# Designing a minibinder against a Helicobacter dihydroneopterin aldolase/epimerase

A lysine stands out at this site, placing a positive charge right beside a nonpolar patch of proline, isoleucine and leucine. It belongs to the target, a dihydroneopterin aldolase/epimerase domain-containing protein from an unclassified Helicobacter. An 81-residue minibinder faces this surface with three strands. All structures and binding effects here are computed rather than measured, and may be mistaken.

Target sequence: MQFTLIIQDLKLKIIIGILESERLIPQEILLEGKITYEYTHSNFVDYIKIKDCIKKLLENNQYQLLEEALLDIIEKLKDHFQSIQSIKLSLKKLKITPDCTVGVEINHSF

Starting binder: GSLDLKNVKLEEVALMKFDDGEYALGAKADGNVSYSIAMVDNGVANFDLFGKIVTITEAQAEELLKDPELRKAFVQEALQQ

Here is the predicted structure of the unmutated complex.
């Protein structure tokens, strides 16, 4: 049976981006997503481990592009959690401009 | 990167305060970047830059947020101790 894990309001302070200032000091980002998976009583998804995997990837890799980060995250999540069937995931830079939030979203099925 | 901290010359220093009260301090020297995030605890925030602890009081942090040249001089001196 298929279920959807909902991730909302995951805020992190990380190095991400190509601007000189973005490489020097961390910025606030917002990660949100929906992950569909196959549920069985013998093979359930550990939601805390999924969230921690995403957090570690973002904190440790100092990605340049938002697209680069999202592509690496979906690959690593599928590798660690084989029951994942699709991932919809967004990253937003919360303070990059004074007048709006800018972000990228991926929607990928395996 | 092995930096000679006694003779370090900082290229850039940035200090930011987030809405939740944490500070980020970042520095660039000889092409190397180091940053640290810290909260004020017992009147001070401790930042690990290039493997050395830089201690800033809350009053100093508020002053350094406003003055890029003082910030750079302060951090450079702290790293050279």

In the starting model, that lysine, target Lys13, forms salt bridges with binder Asp20 and Glu22, while the binder's strands cover target Leu24, Ile25 and Pro26. A script chooses the swaps, all in the binder, and each variant is built on and compared with the best design so far.

## 1. A14L

Binder Ala14, on the first strand, rests against target Leu24 and Ile25. Our calculations indicate that A14L favors complex formation, and the swap is carried forward. Leu14 keeps those neighbors and reaches target Ser21, while binder Glu12 gains contact with target Leu24. The longer aliphatic side chain probably fills space that a methyl group leaves open.

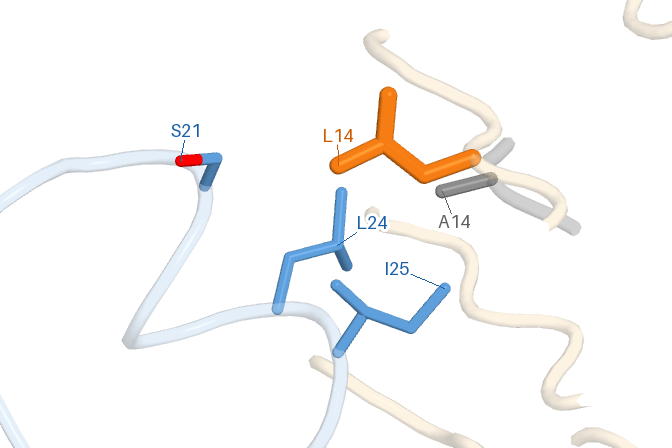
A14L beside target Ser21, Leu24 and Ile25, with the old side chain in gray, the new one in orange and target residues in blue. Throughout, dashed lines are the polar contacts of just the one model drawn; the text counts only contacts that most of the models share.

## 2. L14N, K28M and I37L

Binder Leu14 touches target Ser21, Leu24 and Ile25. The binder's second-strand Lys28 grazes target Glu20 and Leu24, and its third-strand Ile37 lies against target Lys13 and Pro26. The predicted binding outcome for these swaps, relative to the best design so far, is a loss, so they are dropped.

Binder Asn14 retains only target Ile25, binder Met28 skims target Leu24, and binder Leu37 keeps the isoleucine's partners. Nearby contacts also shift, with binder Glu12 leaving target Leu24. A polar amide on a nonpolar patch is a plausible cause, but the swaps cannot be judged separately.

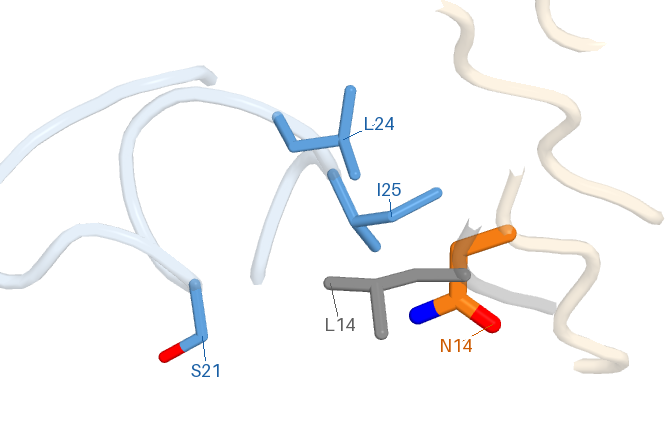
L14N with target Ser21, Leu24 and Ile25.

## 3. L14Y

This variant puts tyrosine in place of binder Leu14, which sits against target Ser21, Leu24 and Ile25. Predicted binding after L14Y: sharply reduced. Leucine stays. The variant has no reliable bound arrangement, so its contacts are unknown. The long, rigid phenol side chain may not fit where leucine does.

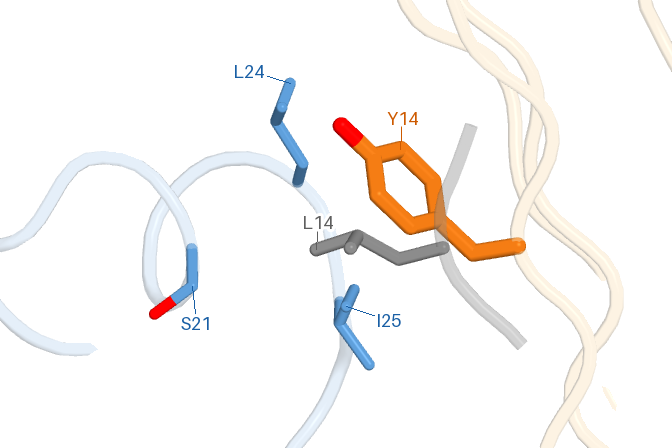
L14Y with target Ser21, Leu24 and Ile25.

## 4. F18W

Binder Phe18, on the first strand, leans on target Lys13. F18W yields what is predicted to be a looser binder and is not kept. Trp18 touches target Lys13 and Pro26, but binder Ile37 loses both of them, and binder Ala24 loses target Pro26. The larger ring seems to make its contacts at the expense of its neighbors.

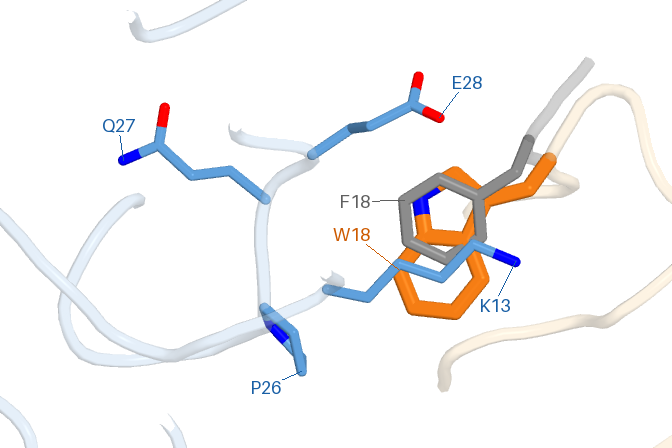
F18W with target Lys13, Pro26, Gln27 and Glu28.

## 5. M16Y

Binder Met16, also on the first strand, only brushes target Ile25 and Pro26. Our calculations indicate that M16Y favors complex formation, and it joins A14L in the best design so far. Tyr16 settles against target Ile25. Its broad ring probably offers that branched side chain a steadier surface than methionine does.

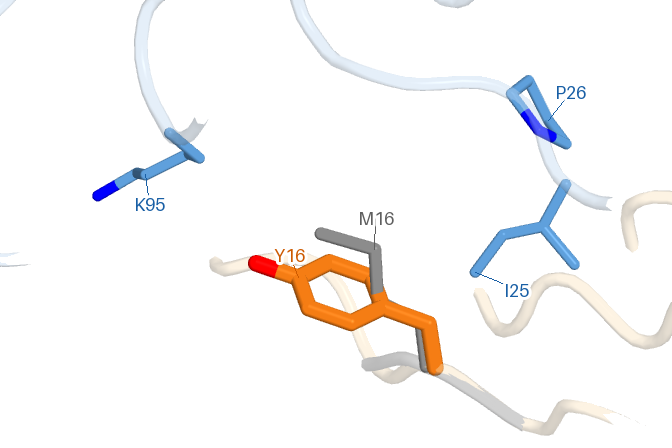
M16Y with target Ile25, Pro26 and Lys95.

## 6. L14F

Phenylalanine replaces binder Leu14, the partner of target Ser21, Leu24 and Ile25. Against the best design so far, the computed binding outcome is a loss, and leucine is retained.

Phe14 touches target Leu24, Ile25 and Pro26 but gives up Ser21. Binder Val33 trades its contact with target Leu24 for a backbone hydrogen bond to target Gln62. The binder appears to shift to accommodate the ring, and the new hydrogen bond apparently does not repay the cost.

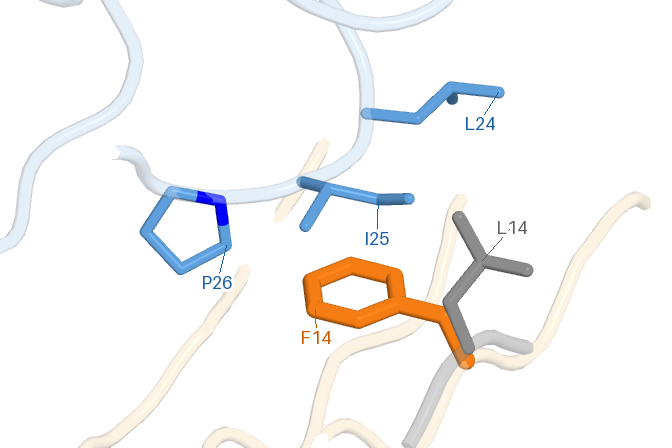
L14F with target Leu24, Ile25 and Pro26, the old binder laid onto the new pose.

## 7. I37Y

Binder Ile37, which meets target Lys13 and Pro26, becomes tyrosine. Modelled binding after I37Y: greatly reduced. The swap is discarded. No trustworthy placement of the binder emerges, so contacts cannot explain the result. One possibility is that the ring crowds binder Phe18, which uses the same part of the target.

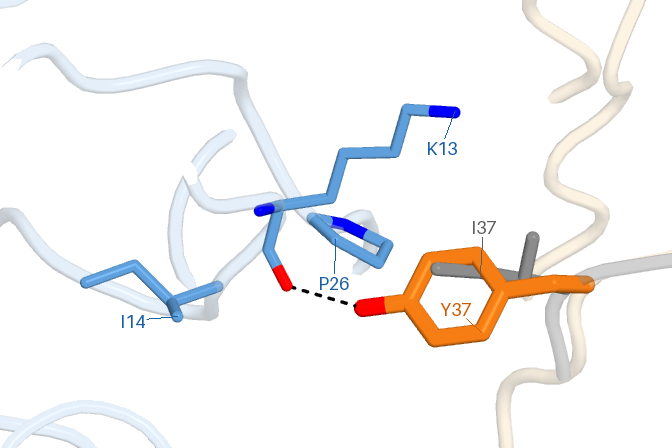
I37Y with target Lys13, Ile14 and Pro26.

## 8. L14Y

Tyrosine again replaces binder Leu14 beside target Ser21, Leu24 and Ile25, now with Tyr16 in the binder. Applied to this design, L14Y yields a much looser binder by prediction and is dropped.

This time the contacts can be read. Tyr14 touches target Ser21 and Ile25 but loses Leu24, and binder Glu12 comes close to target Glu20, another negative charge. Poorer nonpolar packing and charge repulsion may both contribute.

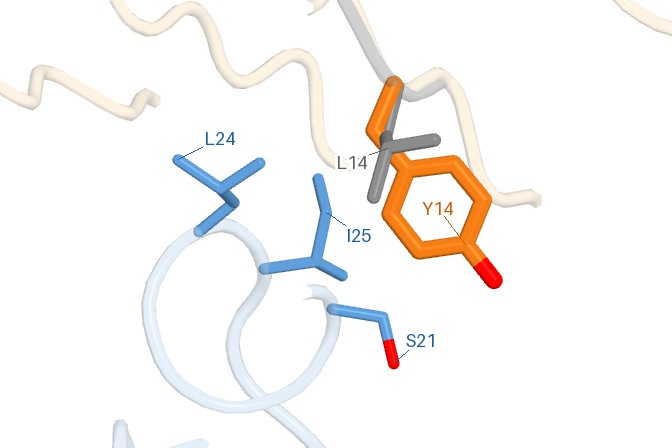
L14Y next to target Ser21, Leu24 and Ile25.

## 9. F18W

In the binder carrying Tyr16, Phe18 contacts target Lys13, Pro26, Gln27 and Glu28. Our calculations indicate that F18W disfavors complex formation here too, so phenylalanine stays. Trp18 holds only target Lys13 and Pro26. Binder Ala24 again loses target Pro26, and binder Ile37 loses target Lys13. The recurrence suggests that indole is too bulky for this spot.

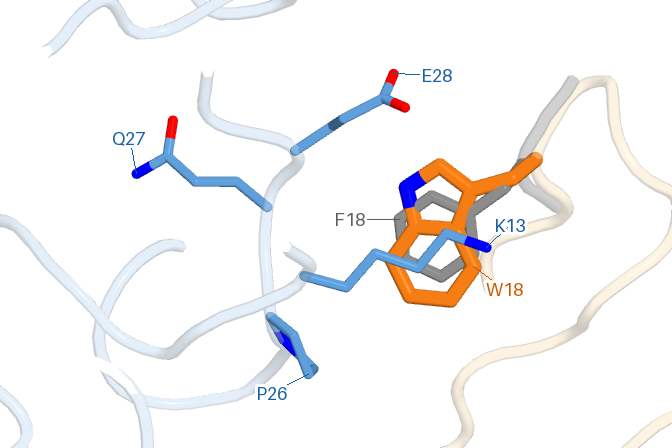
F18W next to target Lys13, Pro26, Gln27 and Glu28.

## 10. E12V, E22D and I37V

Each swap shortens a side chain. The binder's first-strand Glu12 touches target Leu24, its second-strand Glu22 pairs with target Lys13, and its Ile37 contacts target Lys13 and Pro26. The predicted binding outcome, compared with the best design so far, is a loss, and none of the swaps is kept.

Binder Val12 and Asp22 preserve the earlier interactions, while binder Val37 reaches only target Pro26. Less cover for the hydrocarbon part of target Lys13 could be the reason, though no variant tests I37V alone.

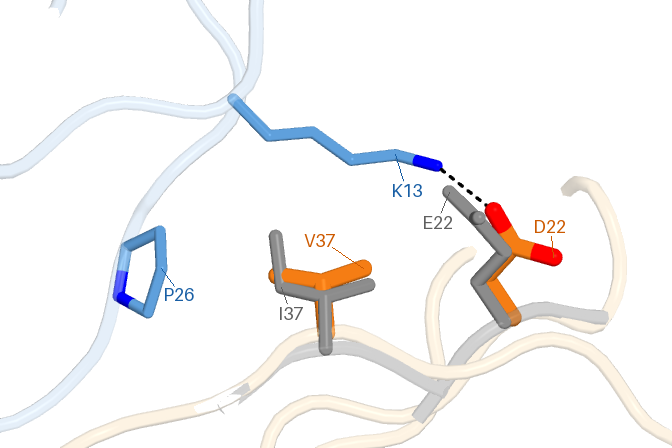
I37V and E22D with target Lys13 and Pro26.

## 11. L25I

Binder Leu25, on the second strand, makes only glancing contact with target Ile25. Predicted binding after L25I: essentially unchanged. The best design so far keeps its leucine. The new isoleucine is just as marginal at the interface, which may be why the swap matters little, even though binder Phe18 loses contact with target Pro26.

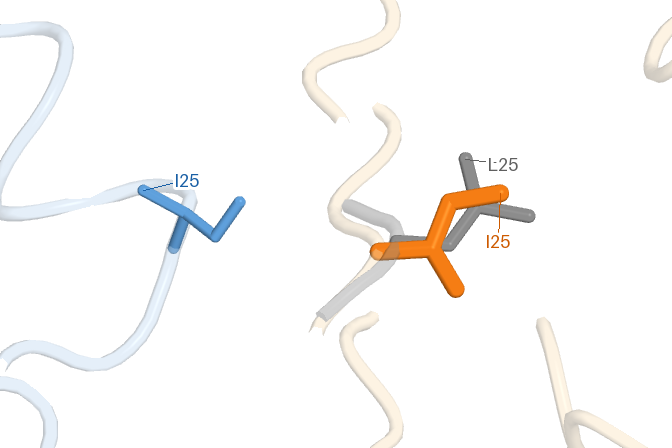
The binder's L25I with the target's Ile25.

## 12. F18N

Asparagine replaces binder Phe18, whose ring lies among target Lys13, Pro26, Gln27 and Glu28. F18N is expected to yield a far looser binder and is set aside. The modelled complex is too uncertain to show new contacts. A small polar amide presumably cannot replace the ring's packing surface, and together with F18W this suggests a narrow preference in size and character.

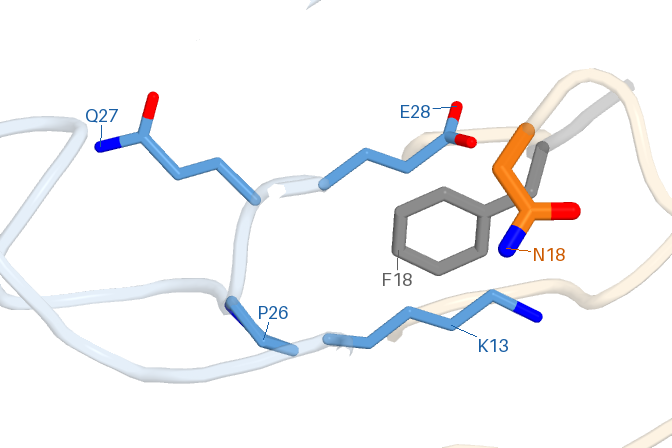
F18N with target Lys13, Pro26, Gln27 and Glu28, the variant laid onto the earlier design's pose.

## 13. L14F, D20W and L25Q

Binder Leu14 contacts target Ser21, Leu24 and Ile25. Binder Asp20, in a loop, forms a salt bridge with target Lys13, and binder Leu25 just reaches target Ile25. Our calculations indicate that the combination strongly disfavors complex formation, and it is dropped.

The binder finds no dependable position on the target. L14F is already unfavorable alone, and D20W removes a charge partner of target Lys13, so the costs may add up. Each swap's share remains unknown.

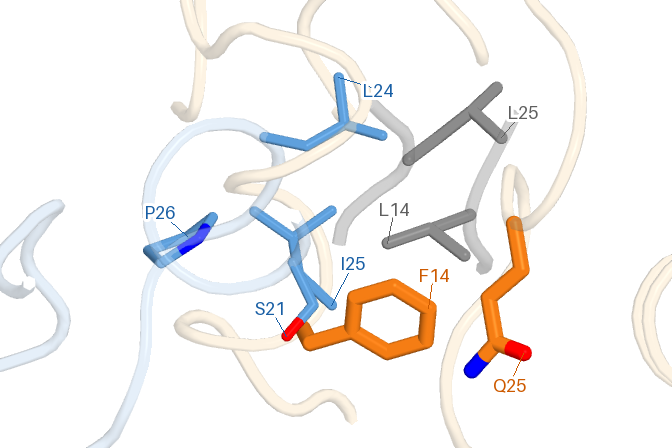
L14F and L25Q with target Ser21, Leu24, Ile25 and Pro26, the variant laid onto the earlier design's pose.

## 14. D19Y

Binder Asp19, in the same loop, forms a salt bridge with target Lys95 but also sits near the negative charge of target Glu28. The computed binding outcome for D19Y, against the best design so far, is a large loss. Aspartate stays.

Tyr19 hardly reaches target Glu28 and cannot form the salt bridge. Binder Ala24 loses target Pro26, while binder Lys28 gains a salt bridge with target Glu20. The attraction to target Lys95 seems to be worth more than this new pairing and the relief from repulsion combined.

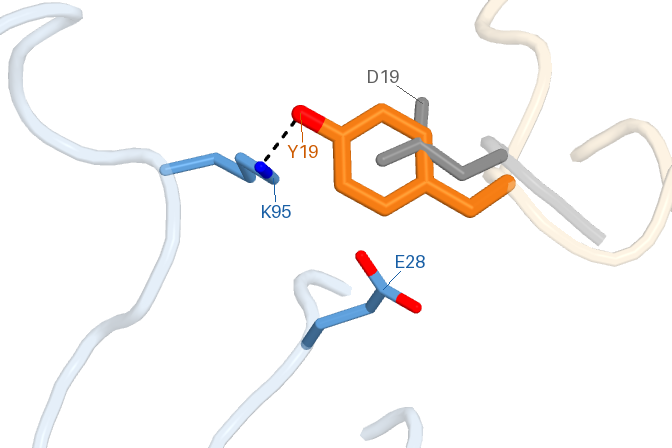
D19Y with target Glu28 and Lys95.

## 15. D20E

Binder Asp20, paired with target Lys13, grows by one methylene and keeps its charge. Modelled binding after D20E: reduced. The swap is not kept.

Binder Glu20 has no lasting contact with the target. Binder Asp19 also loses its salt bridge to target Lys95, and binder Phe18 loses target Pro26, although binder Glu22 now lies against target Lys13. The loop probably depends on side-chain length as well as charge.

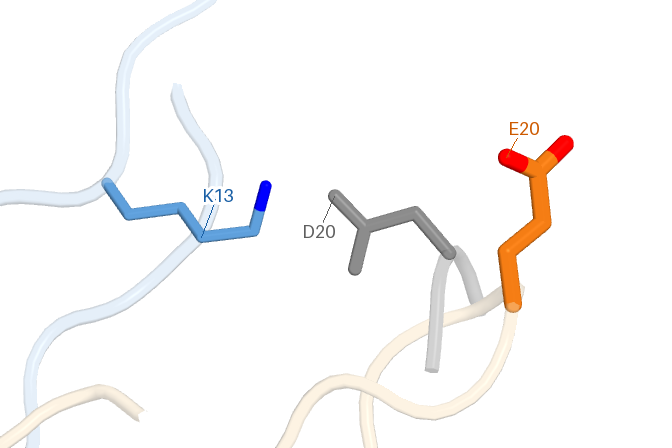
D20E with target Lys13.

## 16. E22D, A24V and Y35F

Binder Glu22 pairs with target Lys13. The binder's second-strand Ala24 touches target Pro26, and its third-strand Tyr35 rests on target Ile15 and Pro26. Together these swaps yield what is predicted to be a much looser binder, and all are dropped.

The contacts do not explain so large a change. Each new side chain keeps its predecessor's partners, binder Val24 adds target Ile25, and the only loss is between binder Phe18 and target Pro26. Conservative-looking swaps can evidently be costly as a group.

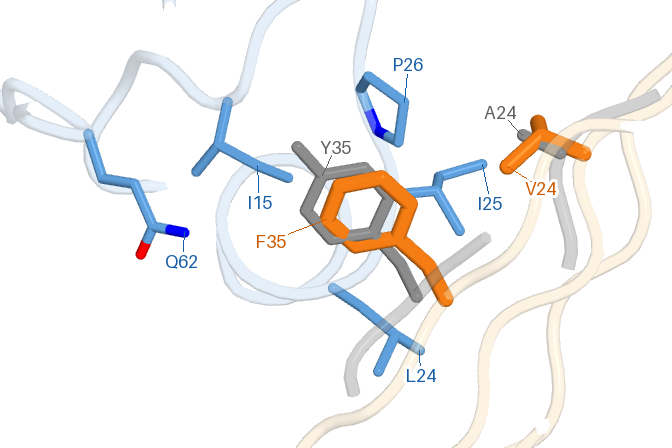
Y35F and A24V with target Ile15, Leu24, Ile25, Pro26 and Gln62.

## 17. S2K, Y16K and G26A

Binder Ser2, in a loop, has no persistent target contact. Binder Tyr16 lies against target Ile25, and the binder's second-strand Gly26 skirts target Leu24 and Ile25. Our calculations indicate that these swaps together favor complex formation, and all are carried forward.

Binder Lys16 still touches target Ile25 and adds a hydrogen bond to the backbone of target Pro26. Binder Ala26 now sits against target Ile25, and binder Lys28 against target Leu24, while binder Lys2 stays unengaged. Lysine may suit position 16 because its hydrocarbon stem can pack while its amine reaches a backbone carbonyl, and alanine's methyl may close a small gap. No single swap can be given the credit.

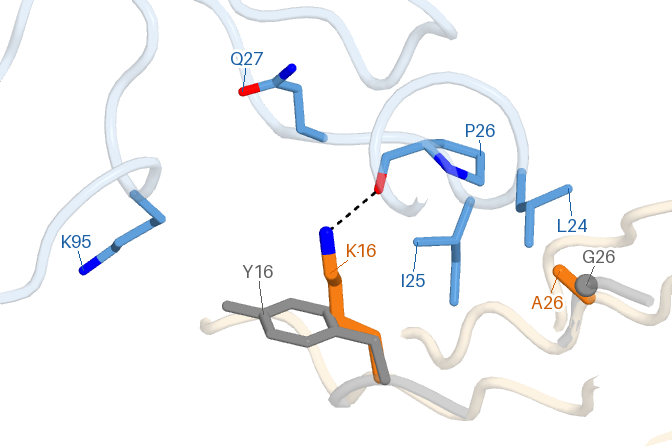
Y16K and G26A with target Leu24, Ile25, Pro26, Gln27 and Lys95.

## The resulting design

The best design overall is variant 17, which carries S2K, A14L, M16K and G26A relative to the start. It is predicted to bind far better than the starting design, and its interface is modelled with confidence.

Final binder: GKLDLKNVKLEEVLLKKFDDGEYALAAKADGNVSYSIAMVDNGVANFDLFGKIVTITEAQAEELLKDPELRKAFVQEALQQ

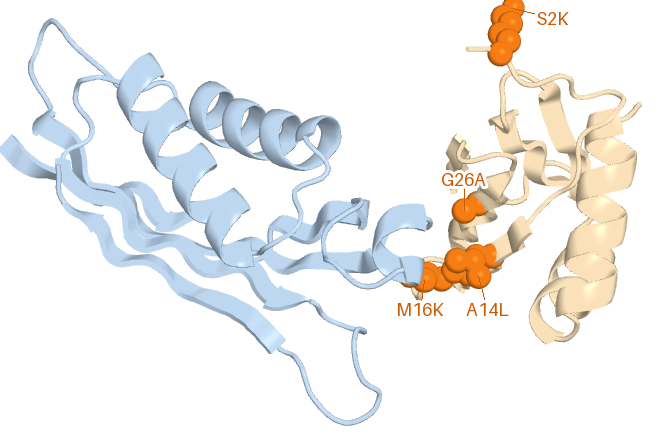
The whole final complex, with the target in pale blue, the binder in pale orange and side chains that differ from the start as orange spheres.

## What this target wants from a binder

The predictions favor closely fitted packing over target Leu24, Ile25 and Pro26. At binder position 14 they prefer leucine to both alanine and aromatic rings. At binder position 16 they favor a side chain that lies firmly against target Ile25: tyrosine does so, as does lysine, which adds a backbone hydrogen bond but is tested only alongside binder Lys2 and Ala26. Binder position 18 does best with phenylalanine. Binder Ala24, Val33, Tyr35 and Ile37 complete the packing surface, though of these only Ile37 is varied alone.

The predictions also favor acidic partners for the target's lysines, with binder Asp19 facing target Lys95, and binder Asp20 and Glu22 facing target Lys13. At binder position 20, the shorter acid is preferred.

The changes they advise against in the binder are aromatic rings at position 14, tyrosine at 37, tryptophan or asparagine at 18, and tyrosine in place of the acid at 19. Added bulk appears to help where packing is loose, and to hurt where it displaces a neighbor's contacts.